Researcher: The target is a bacterial lysozyme inhibitor LprI N-terminal domain-containing protein.

Target sequence: MGWWALPLVLVGFWGITQLDLDCAHKSRSRAQLDRILLAEIETAEDFAQAALGEALGGCLKGADPERCRTETRQRFGTAWTKQKAQIEEKYRRILEEFEVRCRASLT

Starting minibinder: SRSREERRALIEQLYDFASDFLRELSELDDDDDDDDYKIRSIEIFLDFLENQLEFLDDVFDDD

Predicted structure:
């Protein structure tokens, strides 16, 4: 998997995020948001693993490669936990806004 | 040693492209309901790109 493919993967991800949220079909809309959430998490995780691999390879140039790898894994783990939480909060917020809109349209 | 910078540059290029596209869609502002759907999809993609840039900053931050 070369970094030359990154733009193509990102365009493919964009195509997956075509939303069709419809208050007449709430269950389908929720399922769509769930699928898009999982696709974004999977895509972000793939990018994080690729970046981790590159960073770990860079550790071979250092004075203490094993310490570099340990610290790098810890740094990436912390950053990934933060990013995953941000993605989950983004879609939680989108779903909440959708449901509020749907309730407002009934009144 | 510049691979990080190449990845960042590619993400920034995509962000600029999608941001320009969103701006053009917003300027066309017709009565078609499809515009909200397209705009929302582009906004999700832009946010994804921003999150990727933030991640790179977090993991490659110097002391």
């Amino acid at each position: 998997m070369g970094w030359w493919a990154l733009p193509l993967v990102l365009v493919g991800f964009w195509g997956i995020t075509q939303l069709d949220l419809d208050c007449a079909h709430k269950s389908r809309s929720r399922a769509q948001l769930d699928r898009i959430l999982l696709a974004e998490i999977e895509t972000a995780e793939d990018f994080a693993q690729a970046a981790l691999g590159e960073a770990l390879g860079g550790c071979l140039k250092g004075a203490d490669p094993e310490r570099c790898r340990t610290e790098t894994r810890q740094r990436f783990g912390t950053a990934w936990t933060k990013q995953k939480a941000q993605i989950e909060e983004k879609y939680r917020r989108i779903l909440e806004e959708f449901e509020v809109r749907c309730r407002a349209s009934l009144t | 040693s510049r691979s990080r910078e190449e990845r960042r540059a590619l993400i920034e290029q995509l962000y600029d492209f999608a941001s320009d596209f969103l701006r053009e869609l917003s300027e066309l502002d017709d009565d078609d309901d499809d515009d909200d759907y397209k705009i929302r999809s582009i906004e999700i993609f832009l946010d994804f790109l921003e999150n990727q840039l933030e991640f790179l900053d977090d993991v490659f931050d110097d002391d």

Modeller: All structures and binding changes here are computed predictions, not laboratory measurements.

Researcher: What does Gln52Leu + Phe55Val do in the binder's second helix? Gln52 touches target Phe47, and Phe55 nestles among target Ala48, Phe76, Ala79, Trp80 and Gln83.

Modeller: The modelled interface deteriorates sharply, leaving no reliable placement. Valine may be too small for that largely hydrophobic pocket, though the substitutions aren't separated.

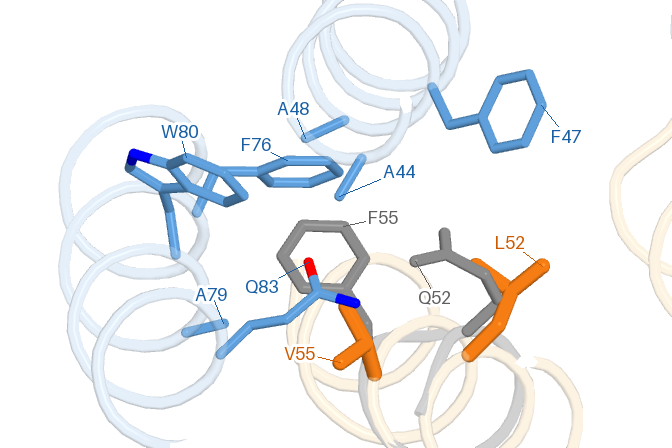
Phe55Val + Gln52Leu overlaid on the parent's pose near target Phe47, Phe76 and Trp80, with old side chains gray, new ones orange and target residues blue. Only one of the repeated predictions is pictured each time, with dashes for its possible hydrogen bonds; the description keeps to bonds found in a majority of the models.

Researcher: And Leu10Val + Asp47Ser? First-helix Leu10 has no lasting target contact. Second-helix Asp47 pairs with target Lys90 but lies near target Glu40.

Modeller: This design is more likely to bind, by the model, and becomes the parent. Val10 meets target Leu6 and Pro7, while Ser47 hydrogen-bonds to Lys90. Added hydrophobic contact and relief of charge repulsion could both contribute.

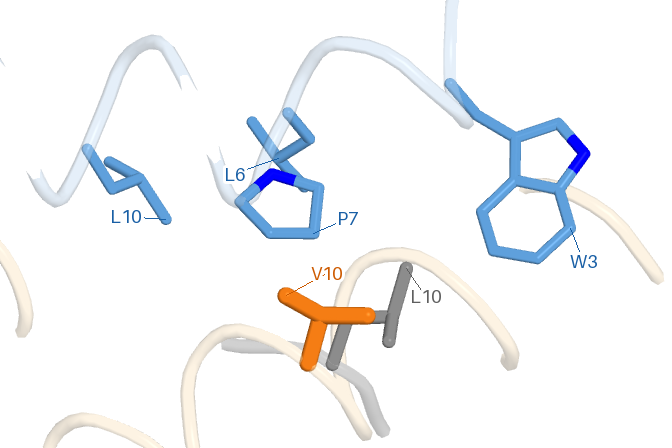
Leu10Val beside target Trp3, Leu6, Pro7 and Leu10.

Researcher: What about Ile44Val + Phe45Ser + Asp58Glu? Ile44 touches target Thr17, Leu19, Tyr91 and Ile94; Phe45 covers target Leu10, Phe13 and Trp14; Asp58 pairs with target Lys82.

Modeller: Predicted binding becomes much less likely, and the binder's position is uncertain. Shrinking neighbouring hydrophobic side chains probably strips away buried surface.

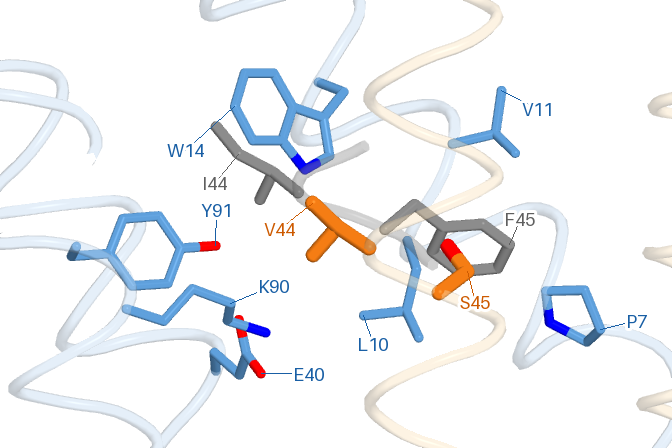
Ile44Val + Phe45Ser near target Leu10, Trp14 and Tyr91.

Researcher: Take Phe17Asp + Arg40Lys + Phe55Met. First-helix Phe17 rests against target Trp14, Arg40 pairs with target Glu97, and Phe55 occupies its pocket.

Modeller: There is a large deterioration in the modelled interface. Lys40 keeps the salt bridge, but Asp17 leaves Trp14 and Met55 misses target Phe76. Lost aromatic contact is a plausible cause.

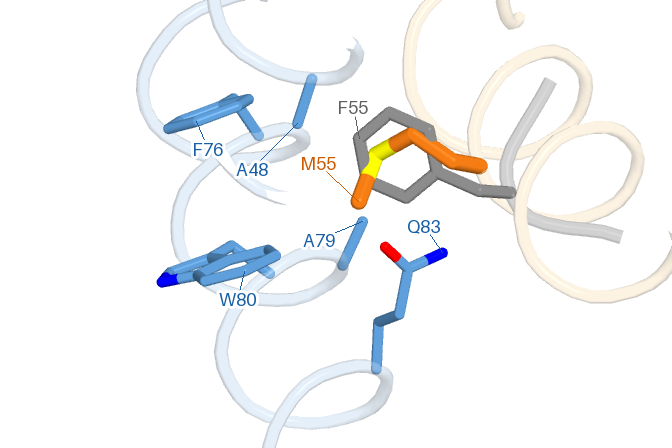
Phe55Met among target Ala48, Phe76, Ala79 and Trp80.

Researcher: How does Ala18Leu + Ile44Met + Phe55Ile + Asp58Tyr fare? Ala18 touches target Trp14, Ile44 and Phe55 sit in their hydrophobic patches, and Asp58 pairs with target Lys82.

Modeller: It is less likely to bind, by the model. Leu18 and Met44 keep broadly similar partners, and Tyr58 trades the salt bridge for contacts around target Arg75. Ile55 reaches only target Ala48 and Ala79, perhaps underfilling the pocket.

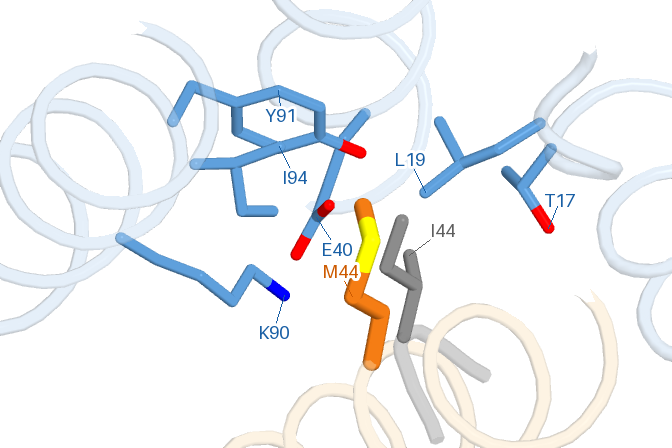
Ile44Met near target Leu19, Tyr91 and Ile94.

Researcher: Consider Arg7Pro + Glu54Asp + Phe55Leu. Arg7 touches target Leu6 and pairs with target Glu54. The binder's own Glu54 pairs with target Lys82, next to Phe55's pocket.

Modeller: The modelled interface deteriorates. Both salt bridges disappear, and Leu55 gains target Phe47 but loses Phe76, Trp80 and Gln83. The shorter side chains may lack the necessary reach.

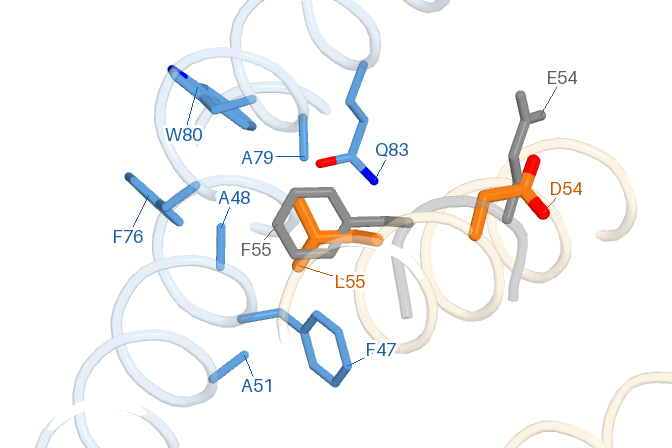
Phe55Leu + Glu54Asp near target Phe47, Phe76 and Trp80.

Researcher: What happens with Ser41Asn + Gln52Leu? Second-helix Ser41 hydrogen-bonds to the backbone of target Thr17 and Leu19, and Gln52 touches target Phe47.

Modeller: By the model, binding is less likely. The binder shifts, with Asn41 bonding to the backbone of target Gly15, Ile16 and Leu19, and Leu52 touching target Leu8, Ala44 and Phe47. Asparagine may be too bulky for serine's niche.

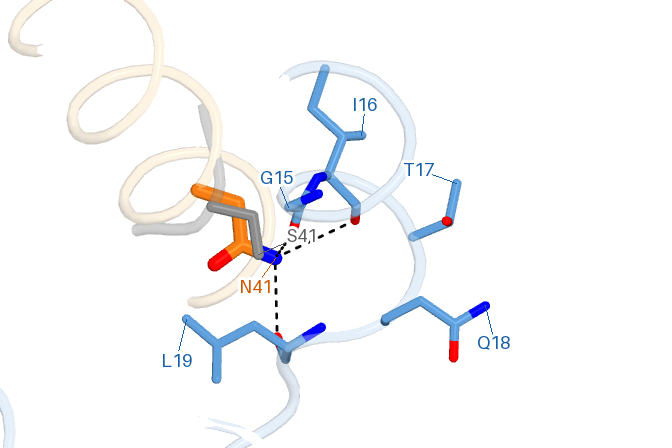
Ser41Asn beside target Gly15, Ile16, Thr17 and Leu19.

Researcher: And Glu6Tyr + Phe17Tyr + Leu49Ile + Phe55Arg? Glu6, Phe17 and Leu49 touch target Trp3, Trp14 and Leu10 respectively, while Phe55 lies against target Phe76 and Trp80.

Modeller: The modelled interface deteriorates severely, with no dependable binding arrangement. Placing arginine's charge in a hydrophobic pocket is the likeliest problem, but the other substitutions could matter.

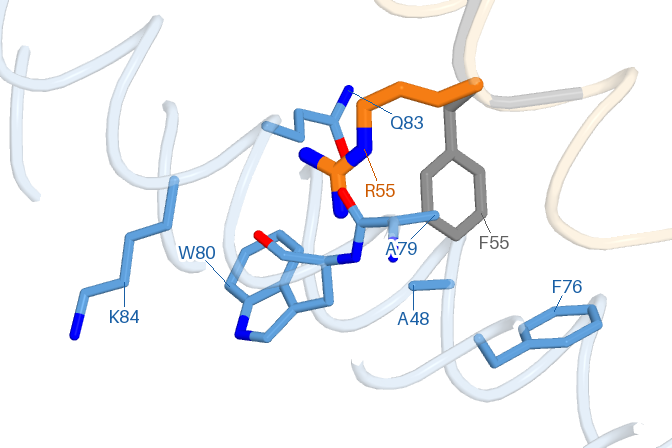
Phe55Arg overlaid on the parent's pose near target Phe76, Trp80 and Gln83.

Researcher: What of Leu14Val + Ser41Asn + Ser47Asn? Leu14 touches target Leu10, Ser41 bonds to the target's backbone, and Ser47 bonds to target Lys90.

Modeller: This design is less likely to bind, by the model. Asn47 keeps Lys90, but Val14 loses its partner and Asn41 bonds only to target Leu19. The binder moves again, consistent with limited room at position 41.

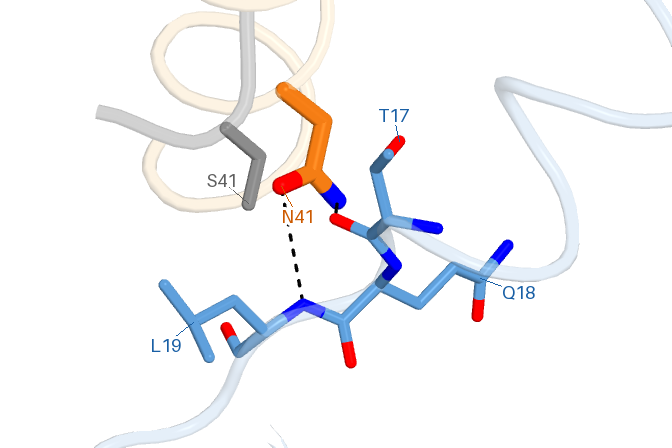
Ser41Asn next to target Thr17, Gln18 and Leu19.

Researcher: How about Ile42Met + Leu49Val? These second-helix residues touch target Trp14 and Leu10 respectively.

Modeller: The modelled interface deteriorates. Neither replacement keeps a lasting target contact, suggesting that shape and reach matter as well as hydrophobicity.

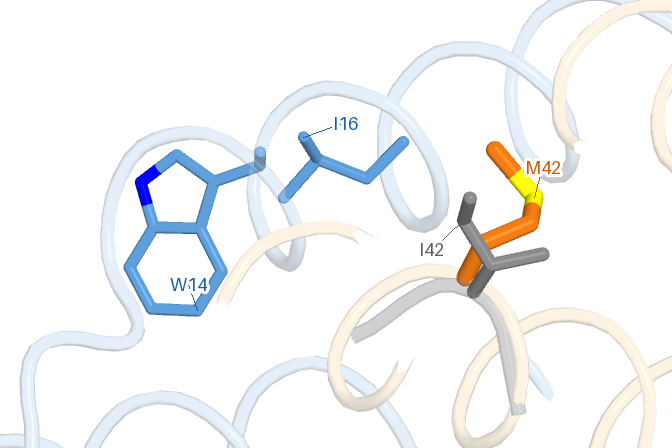
Ile42Met near target Trp14 and Ile16.

Researcher: Then Asp36Trp + Phe45Tyr + Glu54Lys? Asp36 has no regular partner, Phe45 covers target Leu10, Phe13 and Trp14, and binder Glu54 pairs with target Lys82.

Modeller: Binding looks less likely in the model, and the binder shifts. Trp36 reaches target Glu97 and Arg101, but Lys54 loses the salt bridge. Tyr45 moves to target Val11 and Gly12 and bonds to the backbone of target Leu8. Its hydroxyl may suit the original hydrophobic patch poorly.

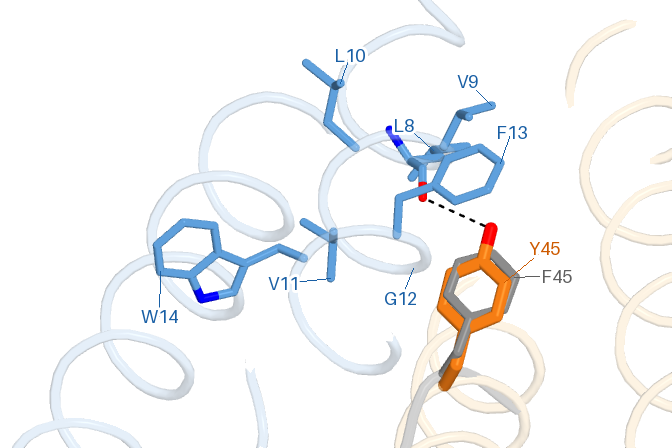
Phe45Tyr along the target stretch from Leu8 to Trp14.

Researcher: What does Tyr37Arg + Ile42Thr + Gln52Leu give? Tyr37 touches target loop residues Leu19 and Leu21, Ile42 touches target Trp14, and Gln52 touches target Phe47.

Modeller: The modelled interface improves greatly, making this the parent. Arg37 forms a salt bridge with target Asp20, Thr42 retains Trp14, and Leu52 spans target Ala44 and Phe47. Charge pairing and hydrophobic coverage may both help. Gln52Leu also appears in poorer designs, so it guarantees nothing by itself.

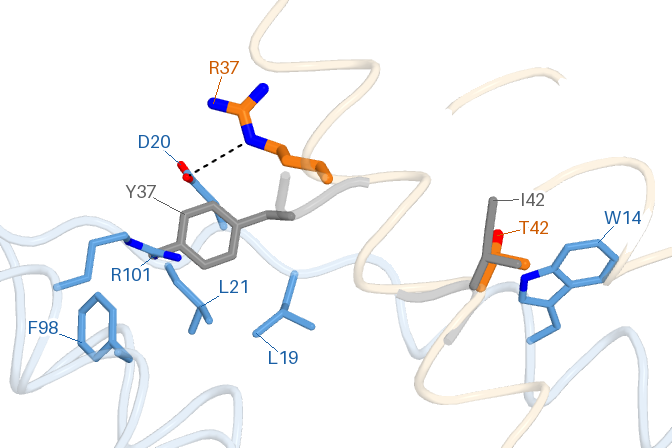
Tyr37Arg + Ile42Thr near target Trp14, Leu19, Asp20 and Leu21.

Researcher: And Val10Lys + Ser41Tyr? Val10 lies against target Leu6 and Pro7, while Ser41 now hydrogen-bonds to target Thr17 and Gln18.

Modeller: It is far less likely to bind, by the model. Lys10 turns to target Trp4, and Tyr41 swaps those bonds for contact with target Trp14. A charge on a hydrophobic patch and a ring in a tight space are both plausible causes.

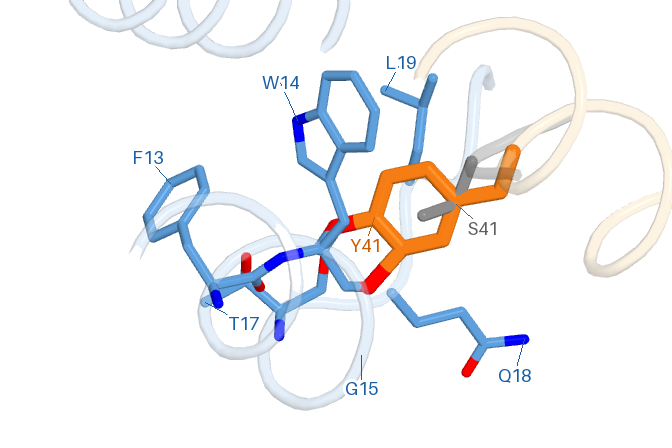
Ser41Tyr near target Trp14, Thr17 and Gln18.

Researcher: Consider Arg37Trp + Arg40Lys + Ser47Met + Leu52Val. Arg37 pairs with target Asp20; Arg40 grazes target Leu19, Ile94 and Glu97; Ser47 bonds to target Lys90; Leu52 touches target Ala44 and Phe47.

Modeller: A steep deterioration of the modelled interface follows. The binder shifts, with Trp37 against target Leu21, Ile94 and Phe98, and Lys40 against Glu97. Met47 and Val52 only brush the target. Tryptophan's broad contact apparently cannot offset the lost interactions.

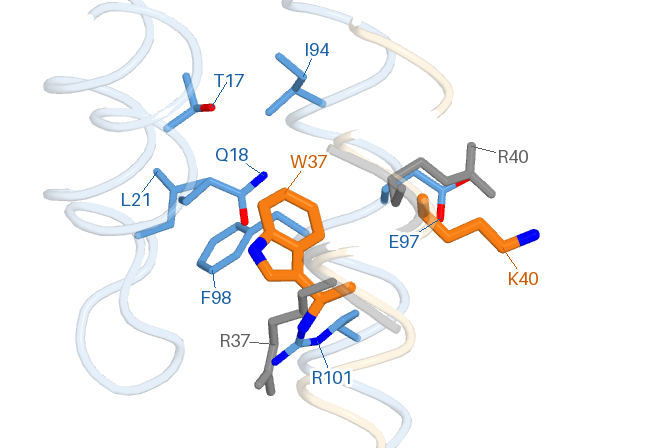
Arg37Trp + Arg40Lys near target Leu21, Glu97 and Phe98, with the parent overlaid on the new pose.

Researcher: What about Ser3Pro + Arg7Ala + Val10Ile + Gln13Arg in the first helix? Ser3 grazes target Trp3 and Glu54. Arg7 touches target Trp3, Leu6 and Phe47 and pairs with that glutamate. Val10 meets target Leu6 and Pro7, and Gln13 has no regular partner.

Modeller: The modelled interface improves, and this becomes the parent. Pro3 settles against target Trp3 and Glu54, Ala7 keeps Trp3, Ile10 keeps valine's partners, and Arg13 stays unengaged. Snugger nonpolar contact may help, but the contacts don't clearly explain the gain, since Arg7's salt bridge goes.

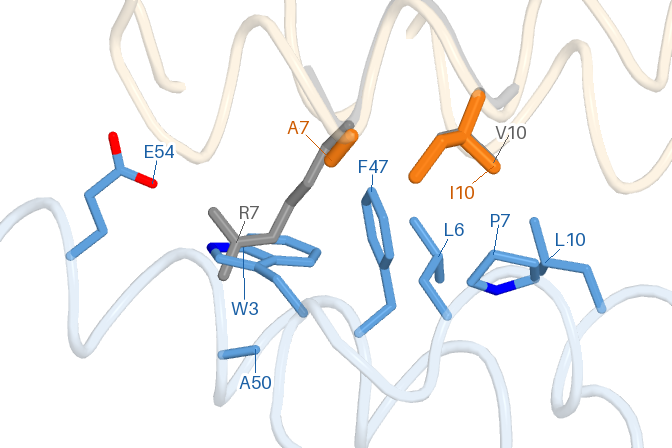
Arg7Ala + Val10Ile near target Trp3, Leu6, Pro7 and Glu54.

Researcher: Take Arg37Phe + Ser41Gln + Glu54Trp + Val59Trp. Arg37 pairs with target Asp20, Ser41 bonds to target Thr17 and Gln18, binder Glu54 engages target Lys82 and Gln86, and Val59 touches target Arg75 and Phe76.

Modeller: By the model, it is much less likely to bind, and no trustworthy placement emerges. Removing charge partners while adding bulk probably spoils the fit.

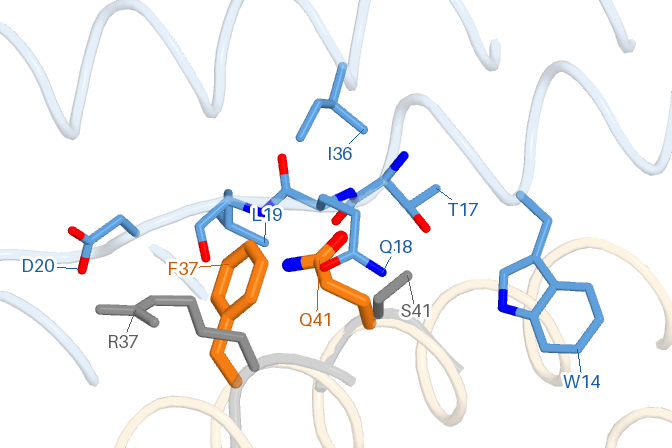
Ser41Gln + Arg37Phe overlaid on the parent's pose near target Thr17, Gln18 and Asp20.

Researcher: And Arg4Lys + Glu54Met + Val59Leu? Arg4 pairs with target Glu54, binder Glu54 engages target Lys82 and Gln86, and Val59 touches target Arg75 and Phe76.

Modeller: The modelled interface deteriorates drastically, leaving the binder's position unresolved. Methionine cannot pair with Lys82, which may contribute, though either conservative substitution could also be responsible.

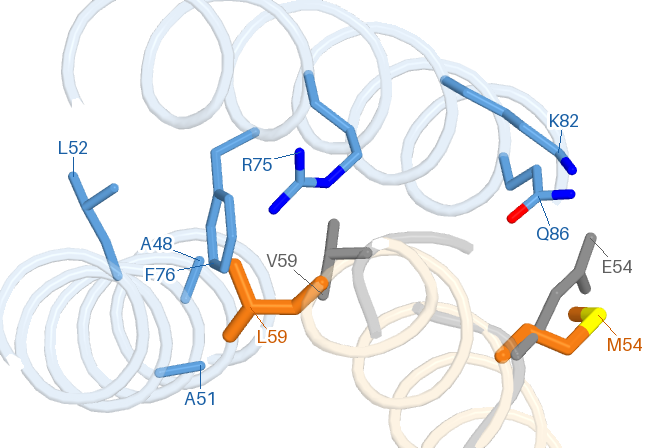
Val59Leu + Glu54Met overlaid on the parent's pose near target Phe76, Lys82 and Gln86.

Researcher: Which design is best overall?

Modeller: The current parent, carrying Ser3Pro + Arg7Ala + Leu10Ile + Gln13Arg + Tyr37Arg + Ile42Thr + Asp47Ser + Gln52Leu. Its interface is confidently predicted, and it is far more likely to bind than the start, by the model.

Its sequence is: SRPREEARAIIERLYDFASDFLRELSELDDDDDDDDRKIRSTEIFLSFLENLLEFLDDVFDDD

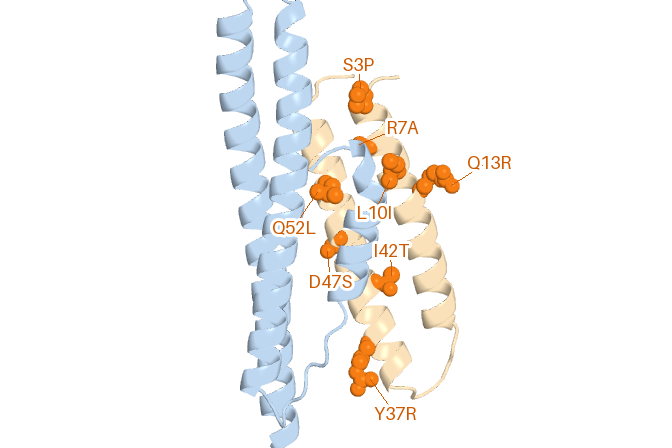
The final complex, with the target pale blue, the binder pale orange and side chains that differ from the start as orange spheres.

Researcher: What does this target want from a binder?

Modeller: Substitutions always come in groups, so individual preferences are inferences. The predictions favor a hydrophobic face: binder Phe55 by target Phe76, Phe45 and Phe48 by target Leu10 and Phe13, Phe17 and Phe21 on target Trp14, Ile44 by target Ile94, and Leu52 on target Phe47. Nonpolar residues at binder positions 3, 7 and 10 suit target Trp3, Leu6 and Pro7.

Around that face, they favor small hydrogen-bonding serines at binder positions 41 and 47, plus complementary charges: binder Arg37 with target Asp20, Arg4 with target Glu54, and binder Glu54 and Asp58 with target Lys82. They argue against replacing binder Phe55, Phe45 or Glu54, enlarging Ser41, putting charge on the hydrophobic patches, or placing an acid at position 47 near target Glu40.